The surface at stake is a patch where several loops meet two stretches of helix, with prolines and small polar residues scattered among a good number of acidic side chains. It belongs to a peptidase C39-like domain-containing protein from the bacterium Spirosoma, and the binder laid against it is a minibinder of 66 residues. Both the structures and the binding outcomes described here were computed by a prediction model, and none was measured in a laboratory.

Target sequence: MAETMYFTIAGEMPKIAQPSDSTCWAAVGTMMVSWRDQVSYSIETAIDNLGSDFRYLFDNNLSLMPDRNEDFATATGMKFNWPRCETPESILQLLQNYGPLLVIDDETPDSINFLRHARIIIGIDGESTPSKIYLSIINPDGGFTQDELFETFTAKYESLADDSRYKVQMMHY

Starting binder sequence: NEEDFKNFQKRIKELFEELKEALEAKEKGEDAEDKIELVLLRIKIKIASYARKLIRDKIYEKFYGQ

Backbone model:
């Protein structure tokens, strides 16, 4: 577990704040395609490239419903797999192999109300603090990078993972 | 629903397999205590998450649905 548990993605990823409460998907999508191309796209430009269905959602300030996640991955050219219990080691390997990881989670895992949200994992650090593992995550709610304990991430991620509507909870190149 | 429970079963099985691996490493004399602690915490989280999901689904059904 403790060997070389430290990684940060190569390349630059712009930190983009979502323009409304419903549009985290647009911000993270823009950040992912910007990283892929190493170009800082505006959200407007990135959404124009996704096609009319996503343009409609964005123009009307609509959420990306879970049953559209696979379509969204296809439109952005991202790969996806069905949810599994991620370990620190599996996150490290995903980052090493594919770069940034778009994840969909529940920001209020202790609440009876879901707060579905999309964020981007860009790094992992299991070496700076003994017996603790942190993920470096870009949060479009404000457009900033945060460090989050792996167990805290797990609570958010696993809150949605058994729900059959969330067959796609992680996307990457 | 039935698919949700199957998803939970698959994921909880994965966690118990990880626990088994961590316990086997400890029996071989490896320093596995932190790994065991983390896996146990993840199991607790998964069980609590599924229980909370069942409660959330029941509340939704009662107030908005069928």
């Amino acid at each position: 577990m403790a060997e070389t548990m430290y990684f940060t993605i190569a390349g630059e990823m712009p930190k983009i704040a979502q323009p409304s409460d419903s549009t985290c998907w647009a911000a993270v999508g823009t950040m992912m395609v910007s990283w892929r191309d190493q170009v800082s796209y505006s959200i407007e430009t990135a959404i124009d490239n996704l096609g009319s269905d996503f343009r409609y959602l964005f123009d009307n300030n609509l959420s990306l419903m879970p049953d559209r996640n696979e379509d969204f991955a296809t439109a952005t050219g991202m790969k996806f797999n069905w949810p599994r219990c991620e370990t620190p080691e599996s996150i490290l390997q995903l980052l090493q192999n594919y770069g940034p990881l778009l994840v969909i989670d529940d920001e209020t895992p202790d609440s009876i109300n879901f707060l579905r949200h999309a964020r981007i994992i860009i790094g992992i650090d299991g070496e700076s603090t003994p017996s603790k593992i942190y993920l470096s995550i870009i949060n479009p709610d404000g457009g900033f990078t945060q460090d989050e304990l792996f167990e805290t991430f797990t609570a958010k991620y696993e809150s949605l993972a058994d729900d059959s509507r969330y067959k796609v909870q992680m996307m990457h190149y | 629903n039935e698919e949700d429970f199957k998803n939970f079963q698959k994921r909880i099985k994965e966690l118990f397999e990880e626990l088994k691996e961590a316990l086997e490493a400890k029996e071989k004399g490896e320093d596995a205590e932190d790994k065991i602690e983390l896996v146990l915490l993840r199991i607790k989280i998964k069980i609590a998450s599924y229980a909370r999901k069942l409660i959330r689904d029941k509340i939704y059904e009662k107030f908005y649905g069928q």

Two of the binder's helices covered the patch. Helix 1 ran past the target's P83-C85 loop and the D162-S164 loop. Helix 2 lay along the target helix containing E151 and T154, and reached the loop from P109 to F114. Each design below changed the baseline, meaning the best binder so far.

The first design was R42W, in helix 2. R42's side chain hydrogen-bonded to the backbone of the target's E86 and packed against T87. Relative to the baseline, R42W was predicted to make the interaction with the target weaker, so R42 stayed. The model settled on no trustworthy placement for the variant, leaving no new contacts to read. One likely reason is that tryptophan, though large, lacks arginine's charge and most of its hydrogen-bonding capacity.

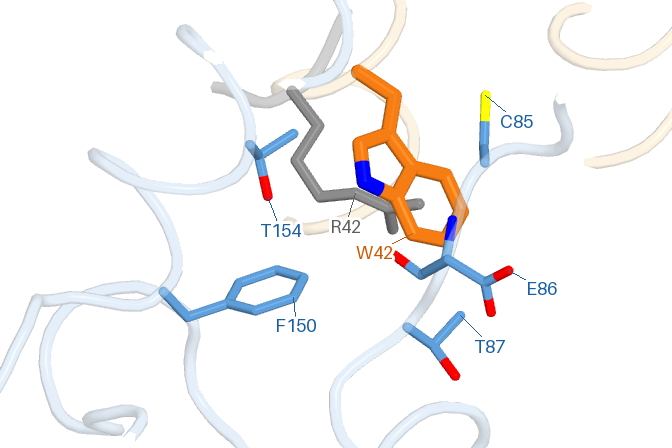
The R42W swap, with the old side chain in gray, the new one in orange and the target's C85, E86, T87, F150 and T154 in blue. These views use one predicted model apiece and draw its polar contacts as dashes; the text follows the consensus of the predictions, so the two can differ.

Next came F8M, in helix 1. F8 packed on the target's D162, and its backbone also hydrogen-bonded there. Binding to the target was again what was assessed, and the F8M variant was predicted to bind less strongly than the baseline, which was kept. No dependable pose emerged. Methionine is also greasy, so the loss of the aromatic ring may be what counted.

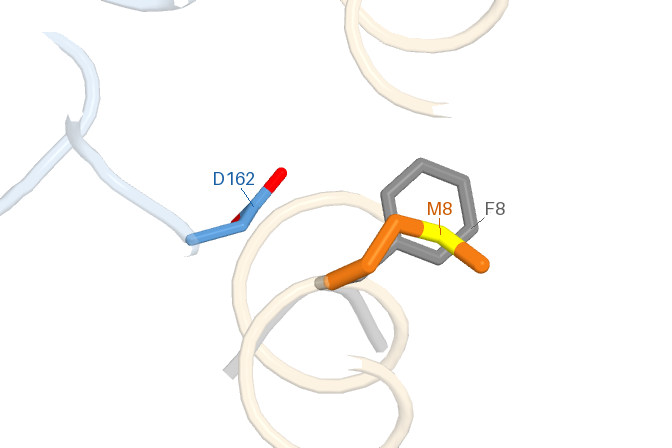
The F8M swap beside the target's D162.

I45R put a long, charged side chain in the middle of helix 2, where I45 had packed on the target's T154 and A155. With I45R, the binder likely ranked above the baseline as a binder, and it became the new baseline. R45 hydrogen-bonded to the backbone of E151 and to T154, and still packed on A155. Nearby, R42 now packed on T154, E14 on R84 and E18 on T87, while R11 lost a salt bridge with D162 and L38 its contact with P88. The likely gain was that arginine could satisfy polar groups that isoleucine could not.

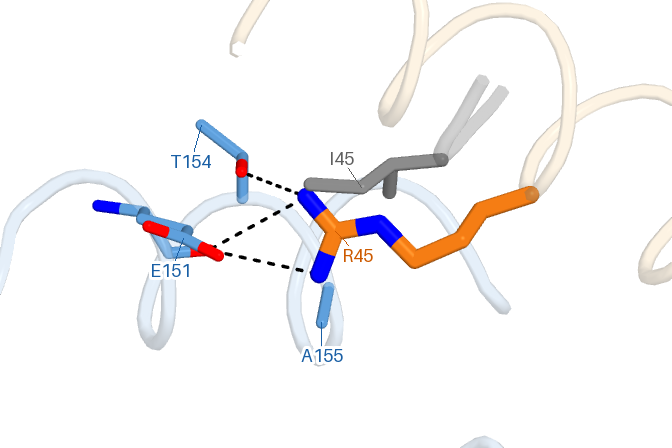
The I45R swap beside the target's E151, T154 and A155.

E14G, in helix 1, removed a whole side chain. E14 had packed on the target's R84 and hydrogen-bonded to the backbone of C85. Relative to the baseline, E14G was predicted to make the interaction with the target much weaker, and E14 was retained. The model found no pose it could trust. Glycine has no side chain to make either contact, and it also tends to loosen a helix, so either effect could be to blame.

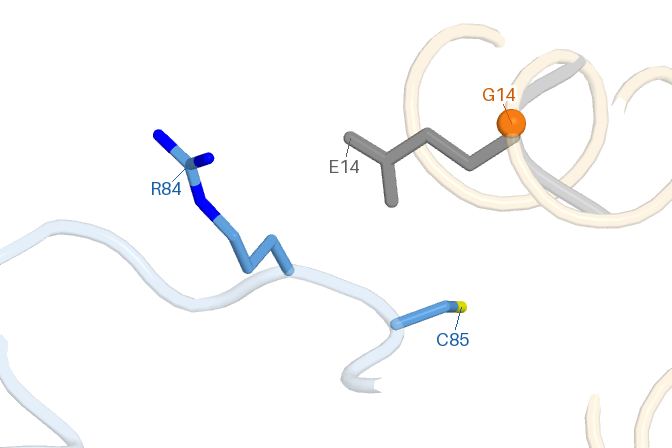
The E14G variant laid onto the earlier design's pose, near the target's R84 and C85.

L41Y changed a helix 2 residue that had no steady contact with the target. When binding was assessed, the L41Y variant was predicted to bind about as strongly as the baseline, which did not change. Y41 did pack on the target's E151, but R45 gave up its hydrogen bond to the E151 backbone and formed a salt bridge with D110 instead. Those gains and losses may simply have offset one another.

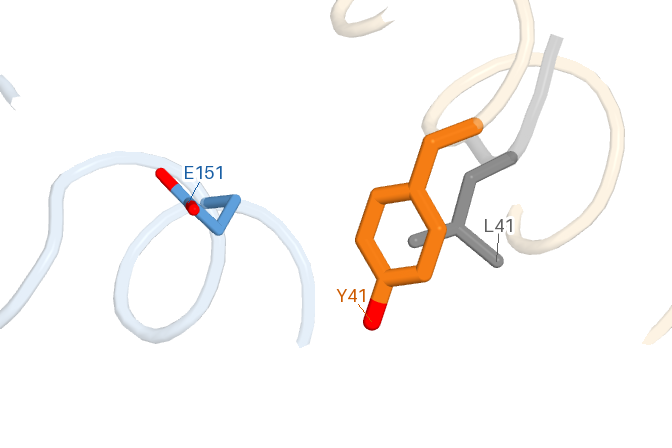
The L41Y swap beside the target's E151.

R11H was a swap in helix 1. R11 hydrogen-bonded to the backbone of the target's P83 and packed on R84, C85 and A161. With R11H, the binder likely ranked far above the baseline as a binder, so H11 was carried forward alongside R45. H11 kept the hydrogen bond to P83, packed on P83, C85 and A161, and added a hydrogen bond to D162. K10 also gained a hydrogen bond to the P83 backbone, while K46 lost its packing on E158. The new bond to D162 probably helped, though these contacts don't fully explain so large a gain.

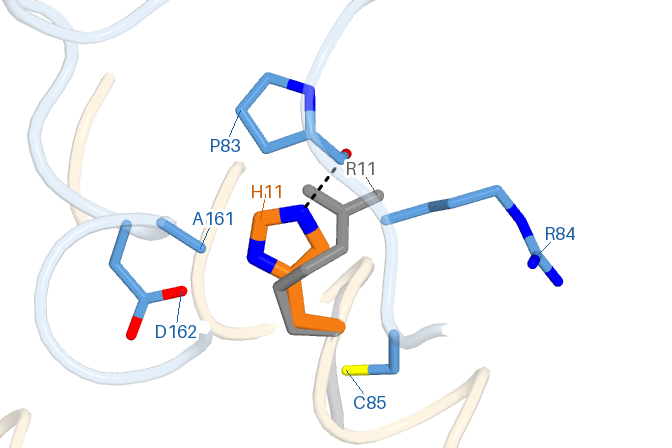
The R11H swap beside the target's P83, R84, C85, A161 and D162.

L38F enlarged a greasy side chain in helix 2. L38 packed on the target's F150 and E151. Relative to the baseline, L38F was predicted to make the interaction with the target neither stronger nor weaker, and L38 stayed for the time being. F38 reached further, adding P130 and T154, and D34 and K35 picked up contacts around T129 to S131. In exchange, H11 stopped packing on P83 and R42 on F150, which may be why the broader packing brought no net benefit.

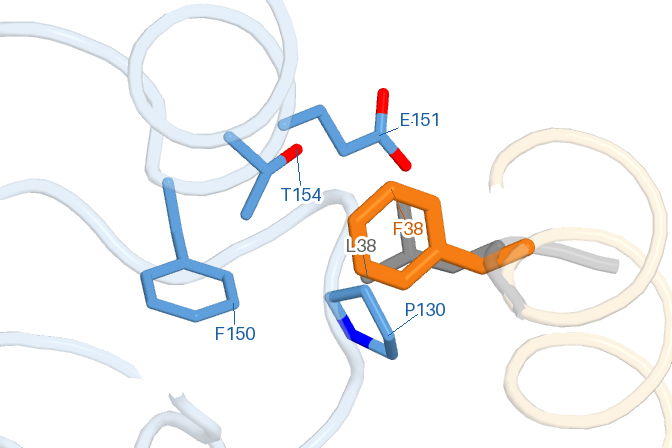
The L38F swap beside the target's P130, F150, E151 and T154.

A51I also fell in helix 2, at a position with no steady target contact. Assessed for binding to the target, the A51I variant was predicted to bind about as strongly as the baseline, which stood. I51 made no steady contact either. D34 lost its hydrogen bond to S131, with no visible cost. A residue that doesn't touch the target has little direct say in binding.

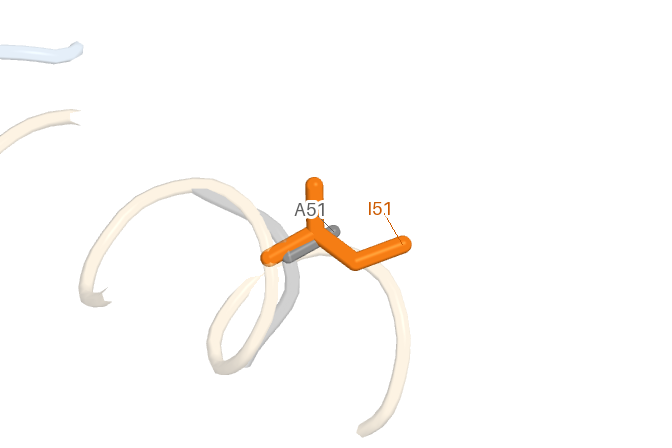
The A51I swap, with no target residue close enough to be drawn.

F8K returned to the helix 1 phenylalanine, which still packed on the target's D162. With F8K, the binder likely ranked far below the baseline as a binder, and F8 was kept. There was no reliable pose to inspect. Lysine's positive charge might have been expected to suit the acidic D162, so the greasy aromatic ring seems to matter more here than charge attraction.

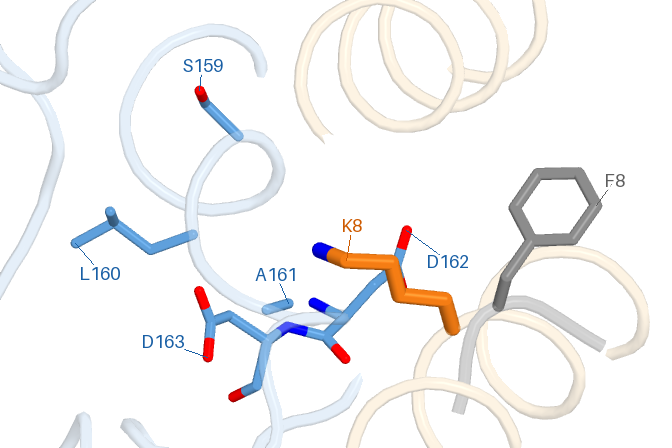
The F8K variant laid onto the earlier design's pose, near the target's S159, L160, A161, D162 and D163.

F16L altered a different helix 1 phenylalanine, one without steady target contact. Relative to the baseline, F16L was predicted to make the interaction with the target neither stronger nor weaker, so nothing was carried forward. L16 did not touch the target either, and the only change was that H11 no longer packed on P83. One greasy side chain had replaced another away from the interface, which fits the level result.

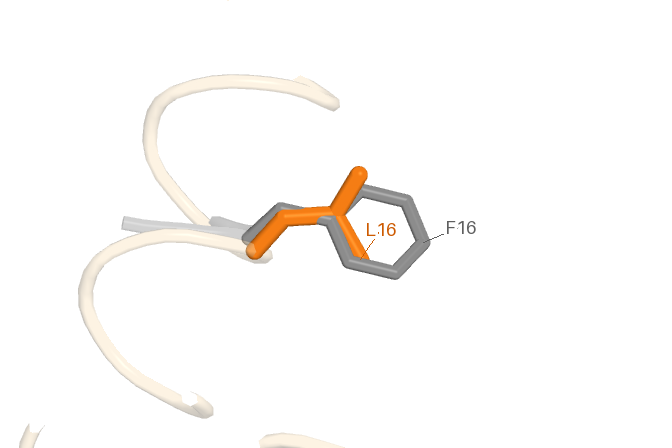
The F16L swap, with no target residue close enough to be drawn.

D4F/R52E changed both helices at once. D4, in helix 1, sat near the like-charged D163 of the target but hydrogen-bonded to S164 and its backbone. R52, in helix 2, hydrogen-bonded to the backbone of P109 and packed on D110 and I112. Assessed for binding to the target, the D4F/R52E variant was predicted to bind about as strongly as the baseline, which remained in place. F4 packed on D162 and D163, while E52 only grazed I112. R45 gained a salt bridge with E158, but F8 and Y50 lost their packing on D162. The new contacts may have balanced the lost ones, and the pair can't show what either swap did alone.

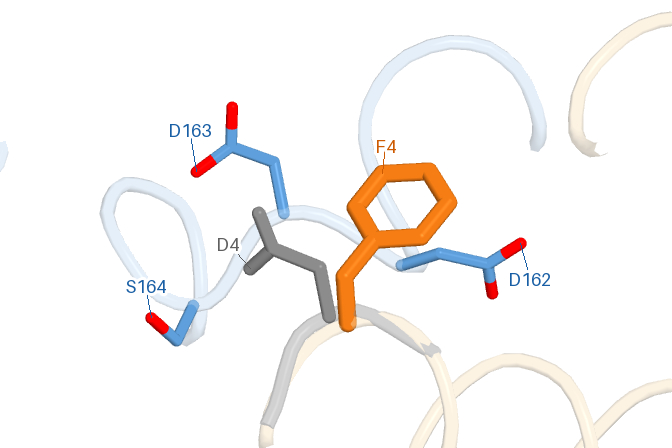
The D4F swap from the D4F/R52E design, beside the target's D162, D163 and S164.

R42Q/S49A made two changes in helix 2. R42 hydrogen-bonded to the backbone of the target's E86, packed on F150 and T154, and formed a salt bridge with E158. S49 made only slight contact with E158 and S159. With R42Q/S49A, the binder likely ranked far below the baseline as a binder, and both residues were restored. No pose was trustworthy. Glutamine is uncharged and cannot form R42's salt bridge, a plausible cause, although S49A was never tested separately.

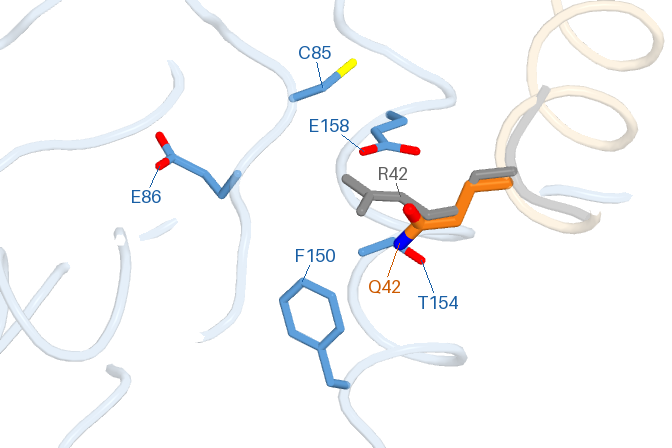
The R42Q swap from the R42Q/S49A design, laid onto the earlier design's pose, near the target's C85, E86, F150, T154 and E158.

N7D was a small change in helix 1. N7's side chain hydrogen-bonded to the backbone of the target's D162 and packed on that residue. Relative to the baseline, N7D was predicted to make the interaction with the target much weaker, so N7 stayed. The model gave no confident placement. Aspartate is about the size of asparagine but negatively charged, and repulsion from D162 is the likely problem.

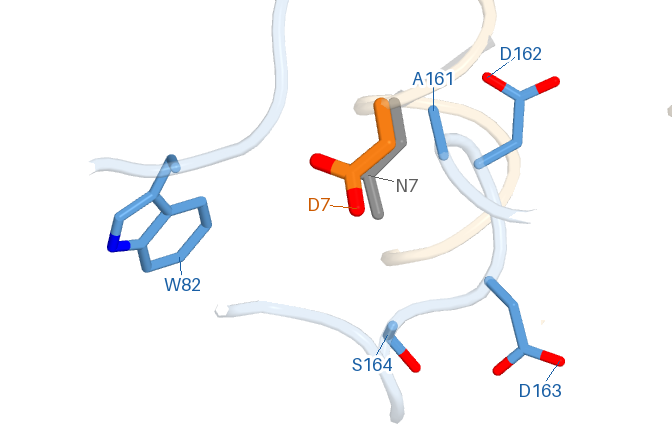
The N7D variant laid onto the earlier design's pose, near the target's W82, A161, D162, D163 and S164.

N7H tried a ring at the same position, against the same D162 contacts. Assessed for binding to the target, the N7H variant was predicted to bind much less strongly than the baseline, which was kept. The binder shifted on the surface, and H7 merely brushed D162. K10 lost its hydrogen bond to P83, H11 its packing there, and D34 its hydrogen bond to S131. Histidine is bulkier than asparagine and may not have fitted in its place.

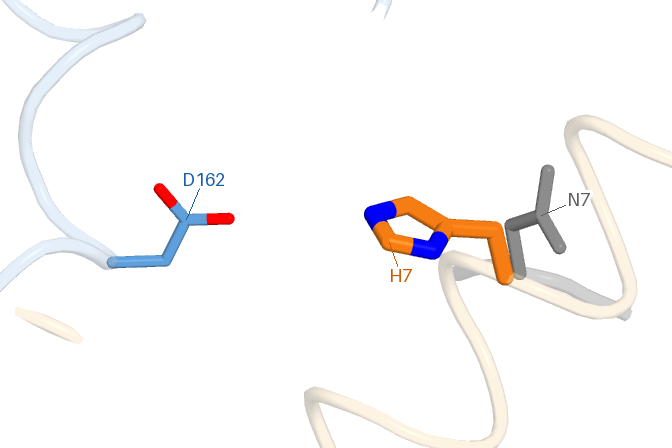
The N7H swap, with the old binder laid onto the new pose, beside the target's D162.

E18L/L38F combined a helix 1 swap with the helix 2 swap seen earlier. E18 packed on the target's T87, and L38 on F150 and E151. With E18L/L38F, the binder likely ranked above the baseline as a binder, and both swaps were carried forward. L18 still packed on T87, F38 spread over P130, F150, E151 and T154, and E14 now packed on C85. Since L38F alone had come out level, the gain seems to need E18L, by itself or in combination. Leucine may simply suit packing better than a charged glutamate.

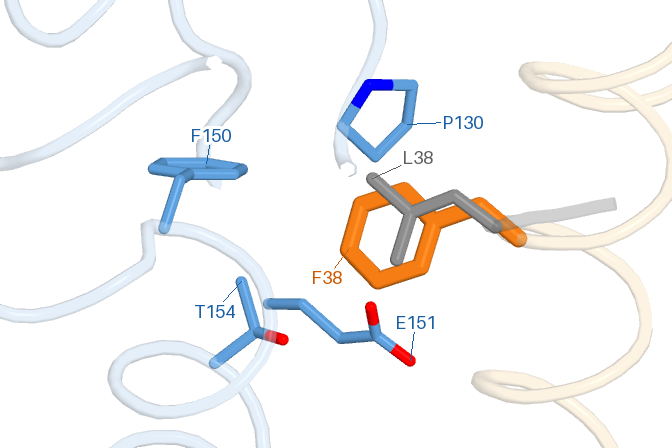
The L38F swap from the E18L/L38F design, beside the target's P130, F150, E151 and T154.

R42K kept the positive charge at position 42 of helix 2. R42 was hydrogen-bonded to the E86 backbone, packed on T154 and salt-bridged to E158, all on the target. Relative to the baseline, R42K was predicted to make the interaction with the target much weaker, and the arginine remained. Again, no pose could be trusted. Charge alone was apparently not enough. Lysine has fewer hydrogen-bonding groups than arginine, and so may not serve several partners at once.

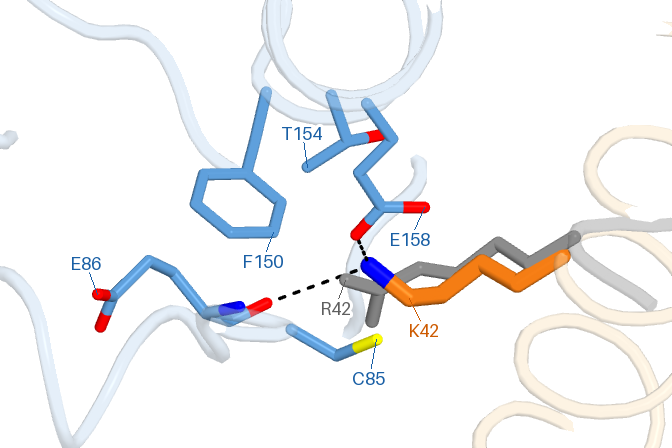
The R42K swap beside the target's C85, E86, F150, T154 and E158.

D4R reversed a charge near the start of helix 1. D4 sat close to the target's D163, yet held hydrogen bonds to S164 and its backbone. Assessed for binding to the target, the D4R variant was predicted to bind less strongly than the baseline, which was left alone. R4 only skimmed D162, D163 and S164, F8 lost its packing on D162, and I55 lost I112. The opposite charge near D163 apparently did not make up for the missing hydrogen bonds.

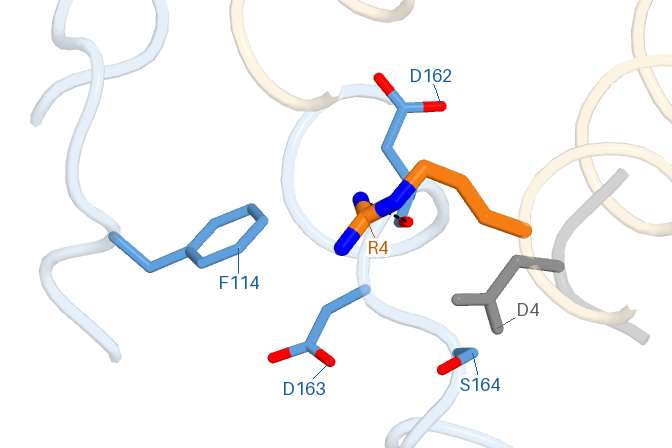
The D4R swap beside the target's F114, D162, D163 and S164.

H11E replaced the helix 1 histidine, which hydrogen-bonded to D162 and the P83 backbone and packed on P83, C85 and A161 of the target. With H11E, the binder likely ranked far below the baseline as a binder, and H11 was kept. E11 packed only on C85 and sat near the like-charged D162, while N7 and F8 both lost their contacts with D162. Charge repulsion is the likely reason.

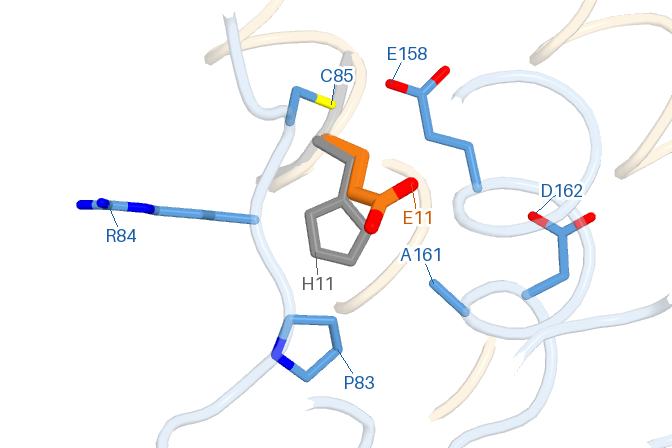
The H11E swap beside the target's P83, R84, C85, E158, A161 and D162.

The best design overall therefore carried I45R, R11H, E18L and L38F, and was predicted to bind much more strongly than the starting binder.

Final binder sequence: NEEDFKNFQKHIKELFELLKEALEAKEKGEDAEDKIEFVLLRIKRKIASYARKLIRDKIYEKFYGQ

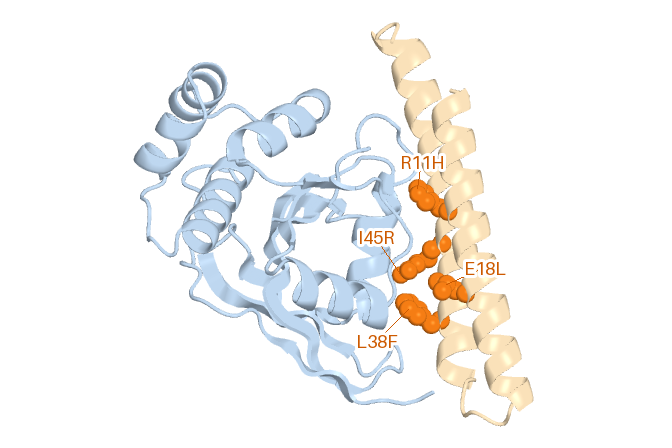
The whole final complex, with the target in pale blue, the binder in pale orange and the side chains that differ from the start shown as orange spheres.

For this target, the predictions favor a helix 1 that fits closely around D162. That means asparagine at 7, an aromatic phenylalanine at 8, and histidine at 11, which outranked both arginine and glutamate. Glutamate at 14 is worth keeping for its contacts with R84 and C85. In helix 2, they favor arginine at 42, where tryptophan and lysine both did worse, as did glutamine alongside S49A. Arginine at 45 beat isoleucine by reaching polar groups on the E151-T154 helix.

Greasy side chains at 18 and 38 look useful together, though E18L was never tried alone. Position 4 is less clear: arginine did worse than aspartate, while phenylalanine held level only alongside R52E. Positions 16, 41 and 51 tolerated the one swap each received.

What to avoid, on these predictions, is new negative charge facing D162 from positions 7 or 11, and the assumption that positive charge alone will satisfy this acidic surface. F8K, R42K and D4R all suggest that shape and hydrogen bonding matter too.